# A nanobody against a Rhodococcus VOC family protein

The surface covered by this nanobody comprised two helical stretches and the neighbouring loops and strands of a Rhodococcus VOC family protein, whose sequence here may be a single domain. All structures and effects on binding were computed, not measured.

Target: MKPSRVNAVVAVVDVDVDVAWYTTFFGRPADRHLPDLAEWRITGDVALQLVLDPYGAGSSMVALEVDGMVGVLADLEHHDIIPETIIDGTATITDPAGNRVRITALNP

Starting nanobody: QVQLVESGGGLVQAGGSLRLSCAASRRTSNIYERAWFRQAPGKEREFVAKILWIGGSTTYGDSVKGRFTISRDNAEYLVYLQMDSLKPEDTAVYYCAAGRTYRKTNPESYFNYWGQGTQVTVSS

A model of the two together, with the target as the first chain:
Amino acid sequence: MKPSRVNAVVAVVDVDVDVAWYTTFFGRPADRHLPDLAEWRITGDVALQLVLDPYGAGSSMVALEVDGMVGVLADLEHHDIIPETIIDGTATITDPAGNRVRITALNP
Amino acid sequence: QVQLVESGGGLVQAGGSLRLSCAASRRTSNIYERAWFRQAPGKEREFVAKILWIGGSTTYGDSVKGRFTISRDNAEYLVYLQMDSLKPEDTAVYYCAAGRTYRKTNPESYFNYWGQGTQVTVSS
């Protein structure tokens, strides 16, 4: 088994609703936006995908390591995205479908 | 904790208009849905309208489509309900509500926070 790419898949109930939220979250539009799928490419080999899956929505979890976490959280707050919790250096944010996005500092 | 407070209710003649306001006590960033419900005496609470805080998409109950408009003011954390062409059947206590997740249907159980309500009375 030697995959060339990996994607973090986030199940949602409405792709356009979550696209609006993740566009604000990432500060840029999706790289792909289809009726059943949206995608932000994080690196050449890693992407985050929103997939229309009403049965799986709310149970996805993605962990993101970011540089300059204090500044990242301040910028998100400016755009009305505030973590539900910050515990032991991990900020947890809930998207509109109820999925969890965890943010920690890269190289603390 | 979010507190919601409605205002703008009152008495109006049929065919008239009212604008309801809902203030939130603080930023509602983990609140993706803001909504209005109403309850007439002896009836169940009825969904009226909702707006998504990010993206601004709106949804209306069938009995109010074309007559009511939900909107928001981000700077003041306010949500409005503009009610036009009012009918006696619109008489109810109107409740502001807020939800932490988006759902395509609007049962009251999906909404996490509620105001105390404001009375709207439409006379014939």

Numbering runs sequentially along each chain, without an antibody scheme. Each variant was built on the incumbent, the best design up to that point, and compared with it.

## The CDR1 and CDR3 loops

The variant combining Y32E in CDR1 with R100F in CDR3 was predicted to reduce affinity. Neither it nor the starting design settled into a reliable pose, so contacts could not explain the loss.

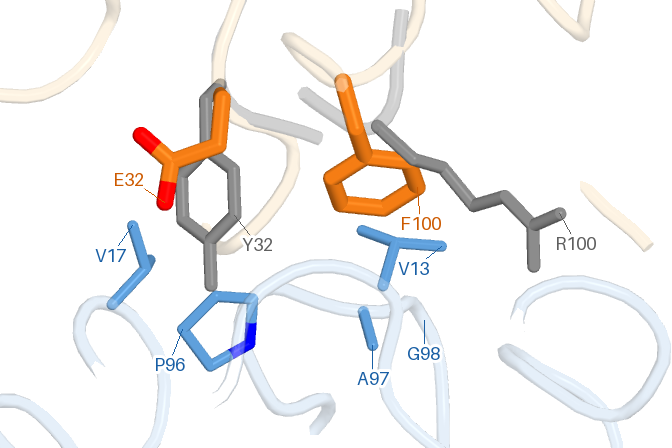
Y32E and R100F near target Val13, Val17 and Pro96, with the old binder laid onto the new pose, old side chains gray, new ones orange and target residues blue. In every panel, a dashed line is a polar contact in that particular model; the text counts only contacts that most of the models share.

Relative to the starting design, Y32L alone was expected to bind worse. The pose remained uncertain, but leucine preserves hydrophobicity, so the loss hinted that tyrosine's ring or hydroxyl mattered.

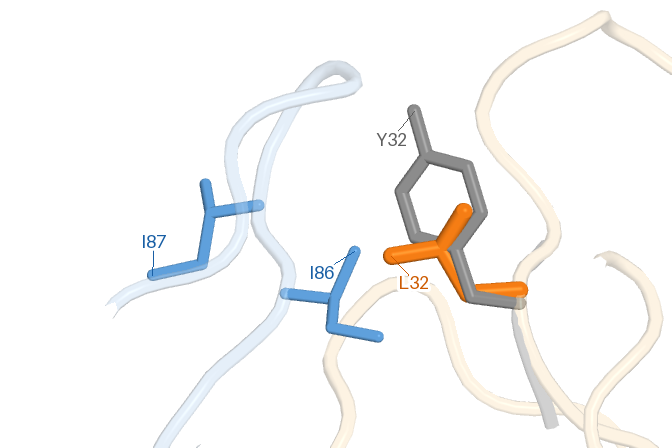
Y32L near target Ile86 and Ile87, with the old binder laid onto the new pose.

Pairing S29Q in CDR1 with Y102H in CDR3 gave a complex modelled as probably looser. Again there was no dependable pose to interpret, and the starting design stayed.

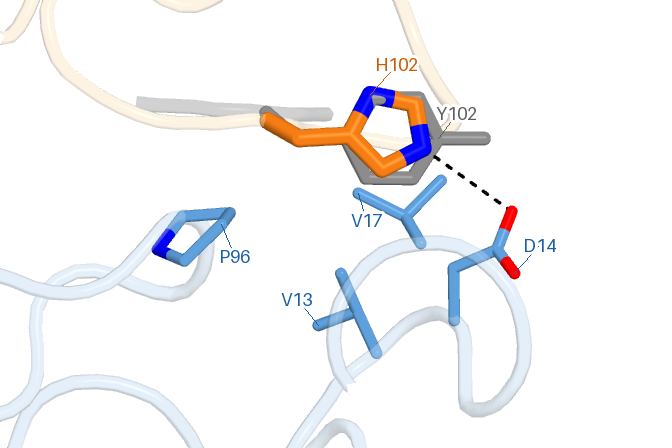
Y102H with target Val13, Asp14, Val17 and Pro96.

With S29G and Y102F, predicted affinity rose, and both were carried forward. A defined pose emerged, in which the binder's Phe102 lay against target Val13, Asp14, Val17 and Pro96 and formed a main-chain hydrogen bond with Pro96. Valines and proline offer a natural seat for an aromatic ring. Gly29 only grazed target Asp80, although glycine may have eased the loop's conformation. The two contributions could not be separated.

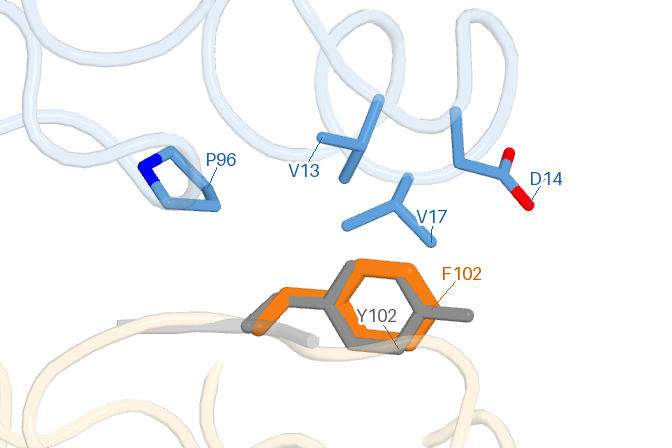
Y102F with target Val13, Asp14, Val17 and Pro96.

## CDR2 and the target's helices

The variant with S57R in CDR2 and T101M in CDR3 was predicted to bind better and became the incumbent. Ser57 had made no persistent contact, whereas Arg57 formed a salt bridge with target Asp14, against which the binder's Lys104 stopped packing. Met101 rested on target Gly98, where threonine had only brushed residues 96 to 98. Either the charge pairing or the added packing could have helped.

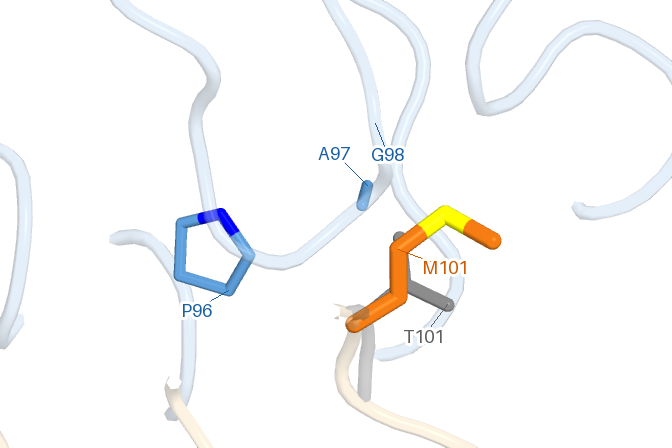
T101M with target Pro96, Ala97 and Gly98.

Following G29S and I54V, modelled binding was reduced. The restored Ser29 packed against target Ile82 and hydrogen-bonded to its backbone. In CDR2, however, Ile54 had leaned on target Trp21 and Ile81, and the shorter valine scarcely reached Trp21. The binder's Trp53 also lost its hold on target Asp80. These losses plausibly outweighed the new bond.

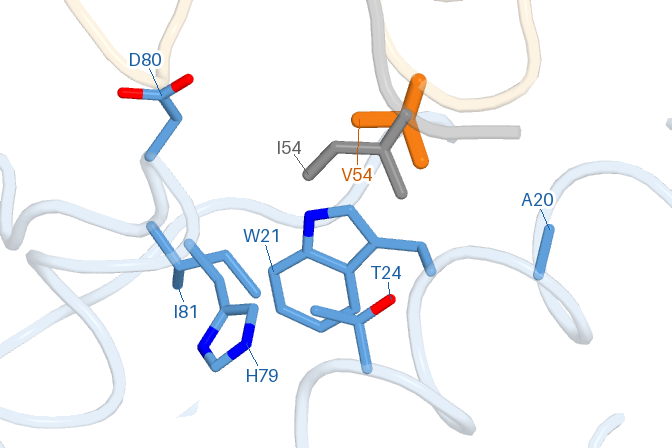
I54V with target Ala20, Trp21, Thr24 and residues 79 to 81.

Together, the CDR2 replacements G55E and R57W were strongly affinity-reducing in the prediction, and the pose became unreliable. Tryptophan could not reproduce the salt bridge of Arg57 with target Asp14. Glutamate added bulk and negative charge where Gly55 had skimmed target Ala20, on an already acidic surface. Either might have been responsible.

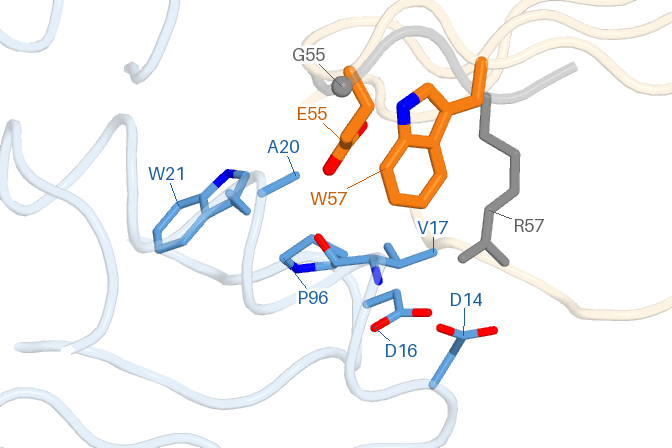
R57W and G55E with target Asp14, Asp16, Val17, Ala20, Trp21 and Pro96.

Relative to the incumbent, I54Y was predicted to bind better, and it was retained. Where isoleucine had met target Trp21 and Ile81, tyrosine spread across Ala20, Trp21 and Thr24 and hydrogen-bonded to the backbone of His79 and Asp80. A ring with a polar tip apparently suited this site by linking a helix face to nearby main chain.

The neighbouring contacts shifted too. The binder's Asn30 engaged target Ile82, and its framework Tyr77 packed against Asp80, while its Arg27, Tyr32 and Trp53 gave up packing on Ile82, Thr94 and Asp80, respectively. As the only replacement, I54Y accounted for the net gain.

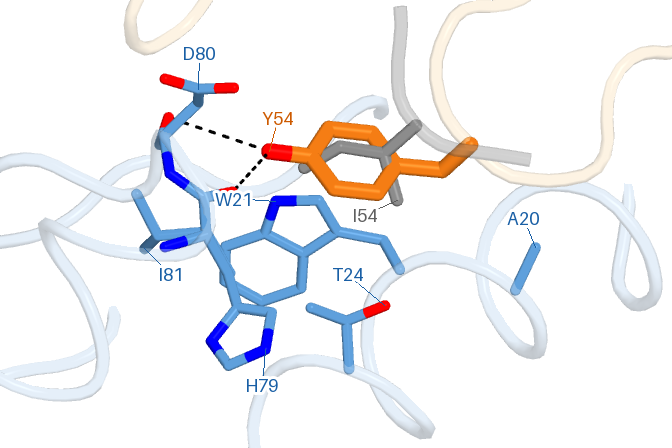
I54Y with target Ala20, Trp21, Thr24 and residues 79 to 81.

## The hydrophobic centre and its margins

Combining Y32Q with L52F gave a complex predicted to be far looser, with no trustworthy pose. The binder's Tyr32 had packed against target Trp21, Asp95 and Pro96 and hydrogen-bonded to the Thr94 backbone, while its Leu52 in CDR2 had rested on Val17. Glutamine removed the ring, and phenylalanine may have crowded Val17. Although the causes were confounded, all three replacements of Tyr32 had appeared in losing variants.

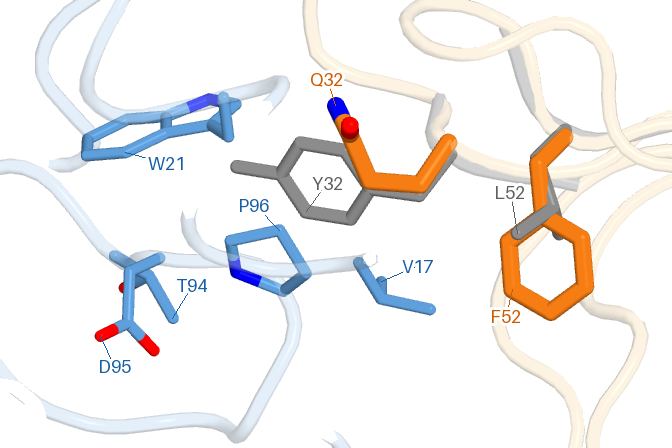
Y32Q and L52F laid onto the earlier pose, with target Val17, Trp21 and residues 94 to 96.

For N112D in CDR3, predicted affinity fell sharply and the pose was no longer defined. Asn112 had no stable contact with the target, so the contacts offered no explanation. An altered loop conformation or repulsion from the acidic target were possibilities only.

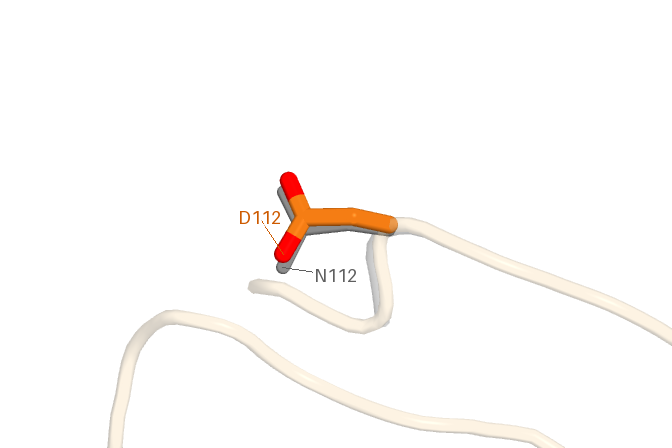
N112D laid onto the earlier pose, with no target residue close enough to draw.

The variant with Y54R and K104L was modelled as binding much worse and was dropped. It had no reliable pose. Arginine removed the ring that had covered target Ala20, Trp21 and Thr24. In CDR3, Lys104 had packed against target Val13 and hydrogen-bonded to its backbone, a bond that a leucine side chain cannot make. Two anchors were thus probably disturbed at once.

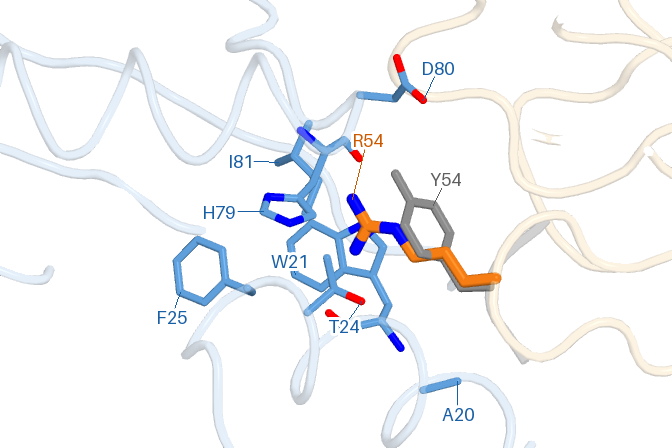
Y54R laid onto the earlier pose, with target Ala20, Trp21, Thr24, Phe25 and residues 79 to 81.

Following R27Q and Y54I, predicted binding was greatly reduced. Arg27 in CDR1 had formed a salt bridge with target Glu77, whereas glutamine merely grazed Ile82. Ile54 returned to target Trp21 and Ile81 without tyrosine's hydrogen bonds, and the binder's Asn30 and Tyr77 lost their packing. This undid the earlier gain at position 54, and losing the charge may have added to the cost.

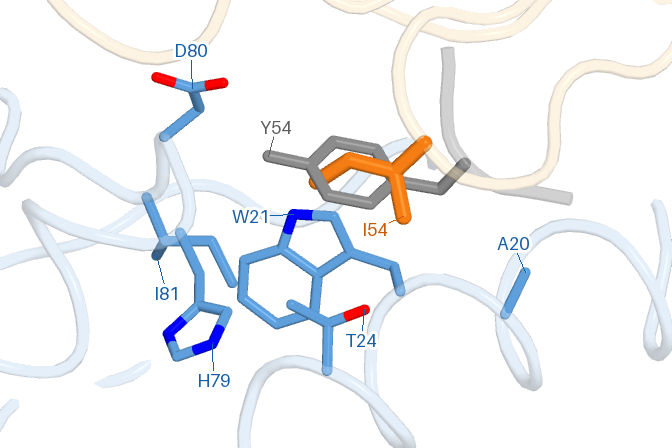
Y54I with target Ala20, Trp21, Thr24 and residues 79 to 81.

## The aromatic side chains of CDR2 and CDR3

The combination of W53S and F102Y was predicted to enhance affinity, and it became the incumbent. Trp53 had only brushed target Asp80, and serine made no lasting contact. Tyr102 kept the same partners and main-chain bond as phenylalanine, while the binder's Tyr32 gained a hydrogen bond to target Trp21. Shedding a little-used bulky ring may have let the loops settle, but neither replacement was isolated. Evidently, phenylalanine was not required at position 102.

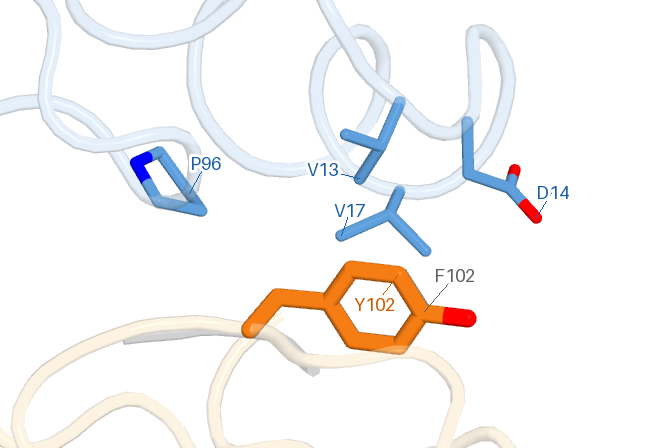
F102Y with target Val13, Asp14, Val17 and Pro96.

Relative to that incumbent, G29I with Y54V was expected to bind far worse. Ile29 packed against target Ile82, which glycine had hardly reached. Val54 kept Ala20 and Trp21 but lost Thr24, Ile81 and both backbone hydrogen bonds, and the binder's Asn30 and Tyr77 released target Asp80. As with serine at position 29, extra contact with Ile82 did not rescue a variant carrying Val54.

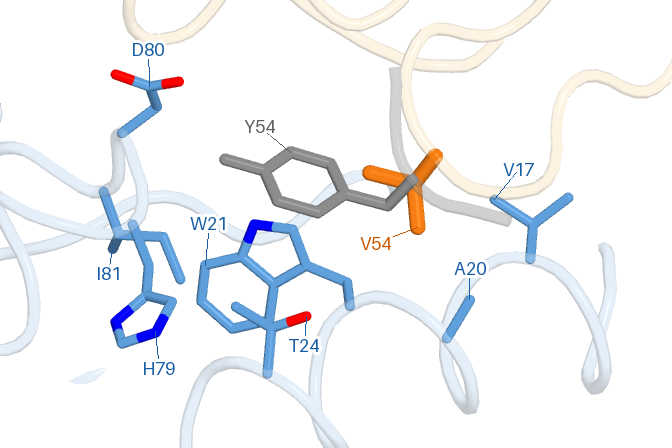
Y54V with target Val17, Ala20, Trp21, Thr24 and residues 79 to 81.

The pair R57G and Y102I was modelled as probably looser. Gly57 lost the salt bridge to target Asp14, and Ile102 also let go of Asp14, though it kept Val13, Val17, Pro96 and the main-chain bond. Elsewhere, the binder's Asn30, Leu52 and Tyr54 lost contacts with Asp80, Val17 and Thr24, respectively. Releasing Asp14 may have loosened the wider fit.

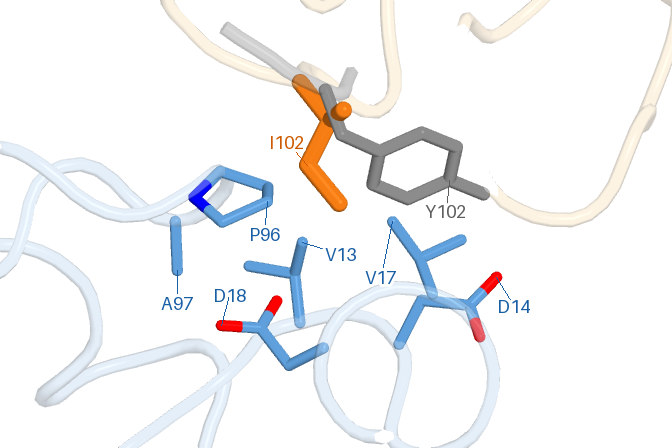
Y102I with target Val13, Asp14, Val17, Asp18, Pro96 and Ala97.

With Y102R and K104E, predicted affinity fell steeply. Arg102 kept the main-chain bond and formed a salt bridge with target Asp14, and the binder's Arg57 gained one with Asp16. However, the ring's packing was gone, Glu104 scarcely met target Val13, and the binder's Tyr32, Tyr54 and Tyr77 each lost a hydrogen bond. New salt bridges apparently could not compensate.

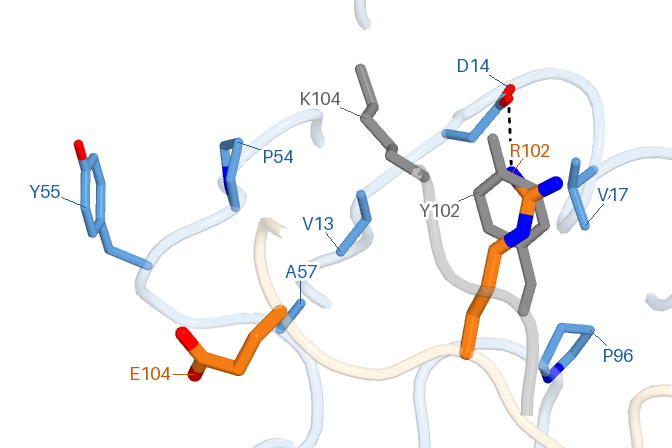
Y102R and K104E with target Val13, Asp14, Val17 and Pro96 among the residues drawn.

## What the target wants from a binder

The best design carried S29G, W53S, I54Y, S57R and T101M, with Tyr102 restored. It was predicted to bind far better than the starting nanobody, through a confidently modelled interface.

Final nanobody: QVQLVESGGGLVQAGGSLRLSCAASRRTGNIYERAWFRQAPGKEREFVAKILSYGGRTTYGDSVKGRFTISRDNAEYLVYLQMDSLKPEDTAVYYCAAGRMYRKTNPESYFNYWGQGTQVTVSS

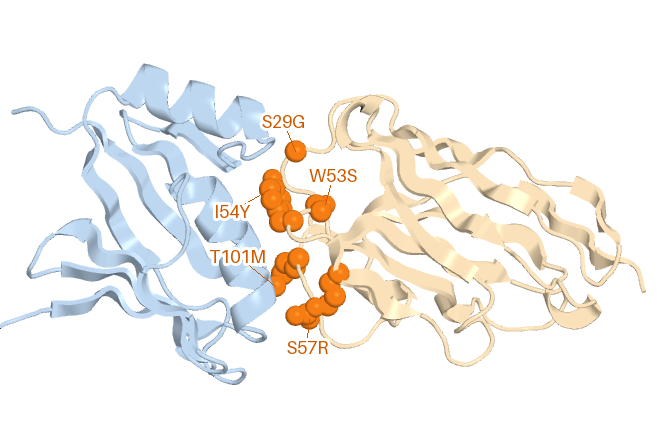
The final complex, with the target pale blue, the binder pale orange and side chains that differ from the start as orange spheres.

The predictions favored three aromatic anchors on the binder. Tyr54, the only gain isolated by a single replacement, covered target Ala20, Trp21, Thr24 and Ile81 while bonding to the His79 and Asp80 backbone. Tyr32 sat against Trp21, Asp95 and Pro96, with hydrogen bonds to Trp21 and Thr94. Tyrosine or phenylalanine at position 102 covered Val13, Asp14, Val17 and Pro96, with the binder's Leu52 also resting on Val17.

Around this core, the models favored basic and polar side chains. The binder's Arg57, Arg27 and Arg100 paired with target Asp14, Asp80 and Glu84, respectively, and its Lys104 held the Val13 backbone. Its Asn30 bonded to Asp80, Ile82 and Glu84, and its Tyr77 to Asp80. Small residues sufficed at binder positions 29 and 53.

The predictions argued against exchanging the anchoring rings for aliphatic or charged side chains, removing the flanking positive charges, or adding acidic residues, even at the non-contacting Asn112. Most of these warnings came from paired replacements, so they were firmer as a pattern than for any one position.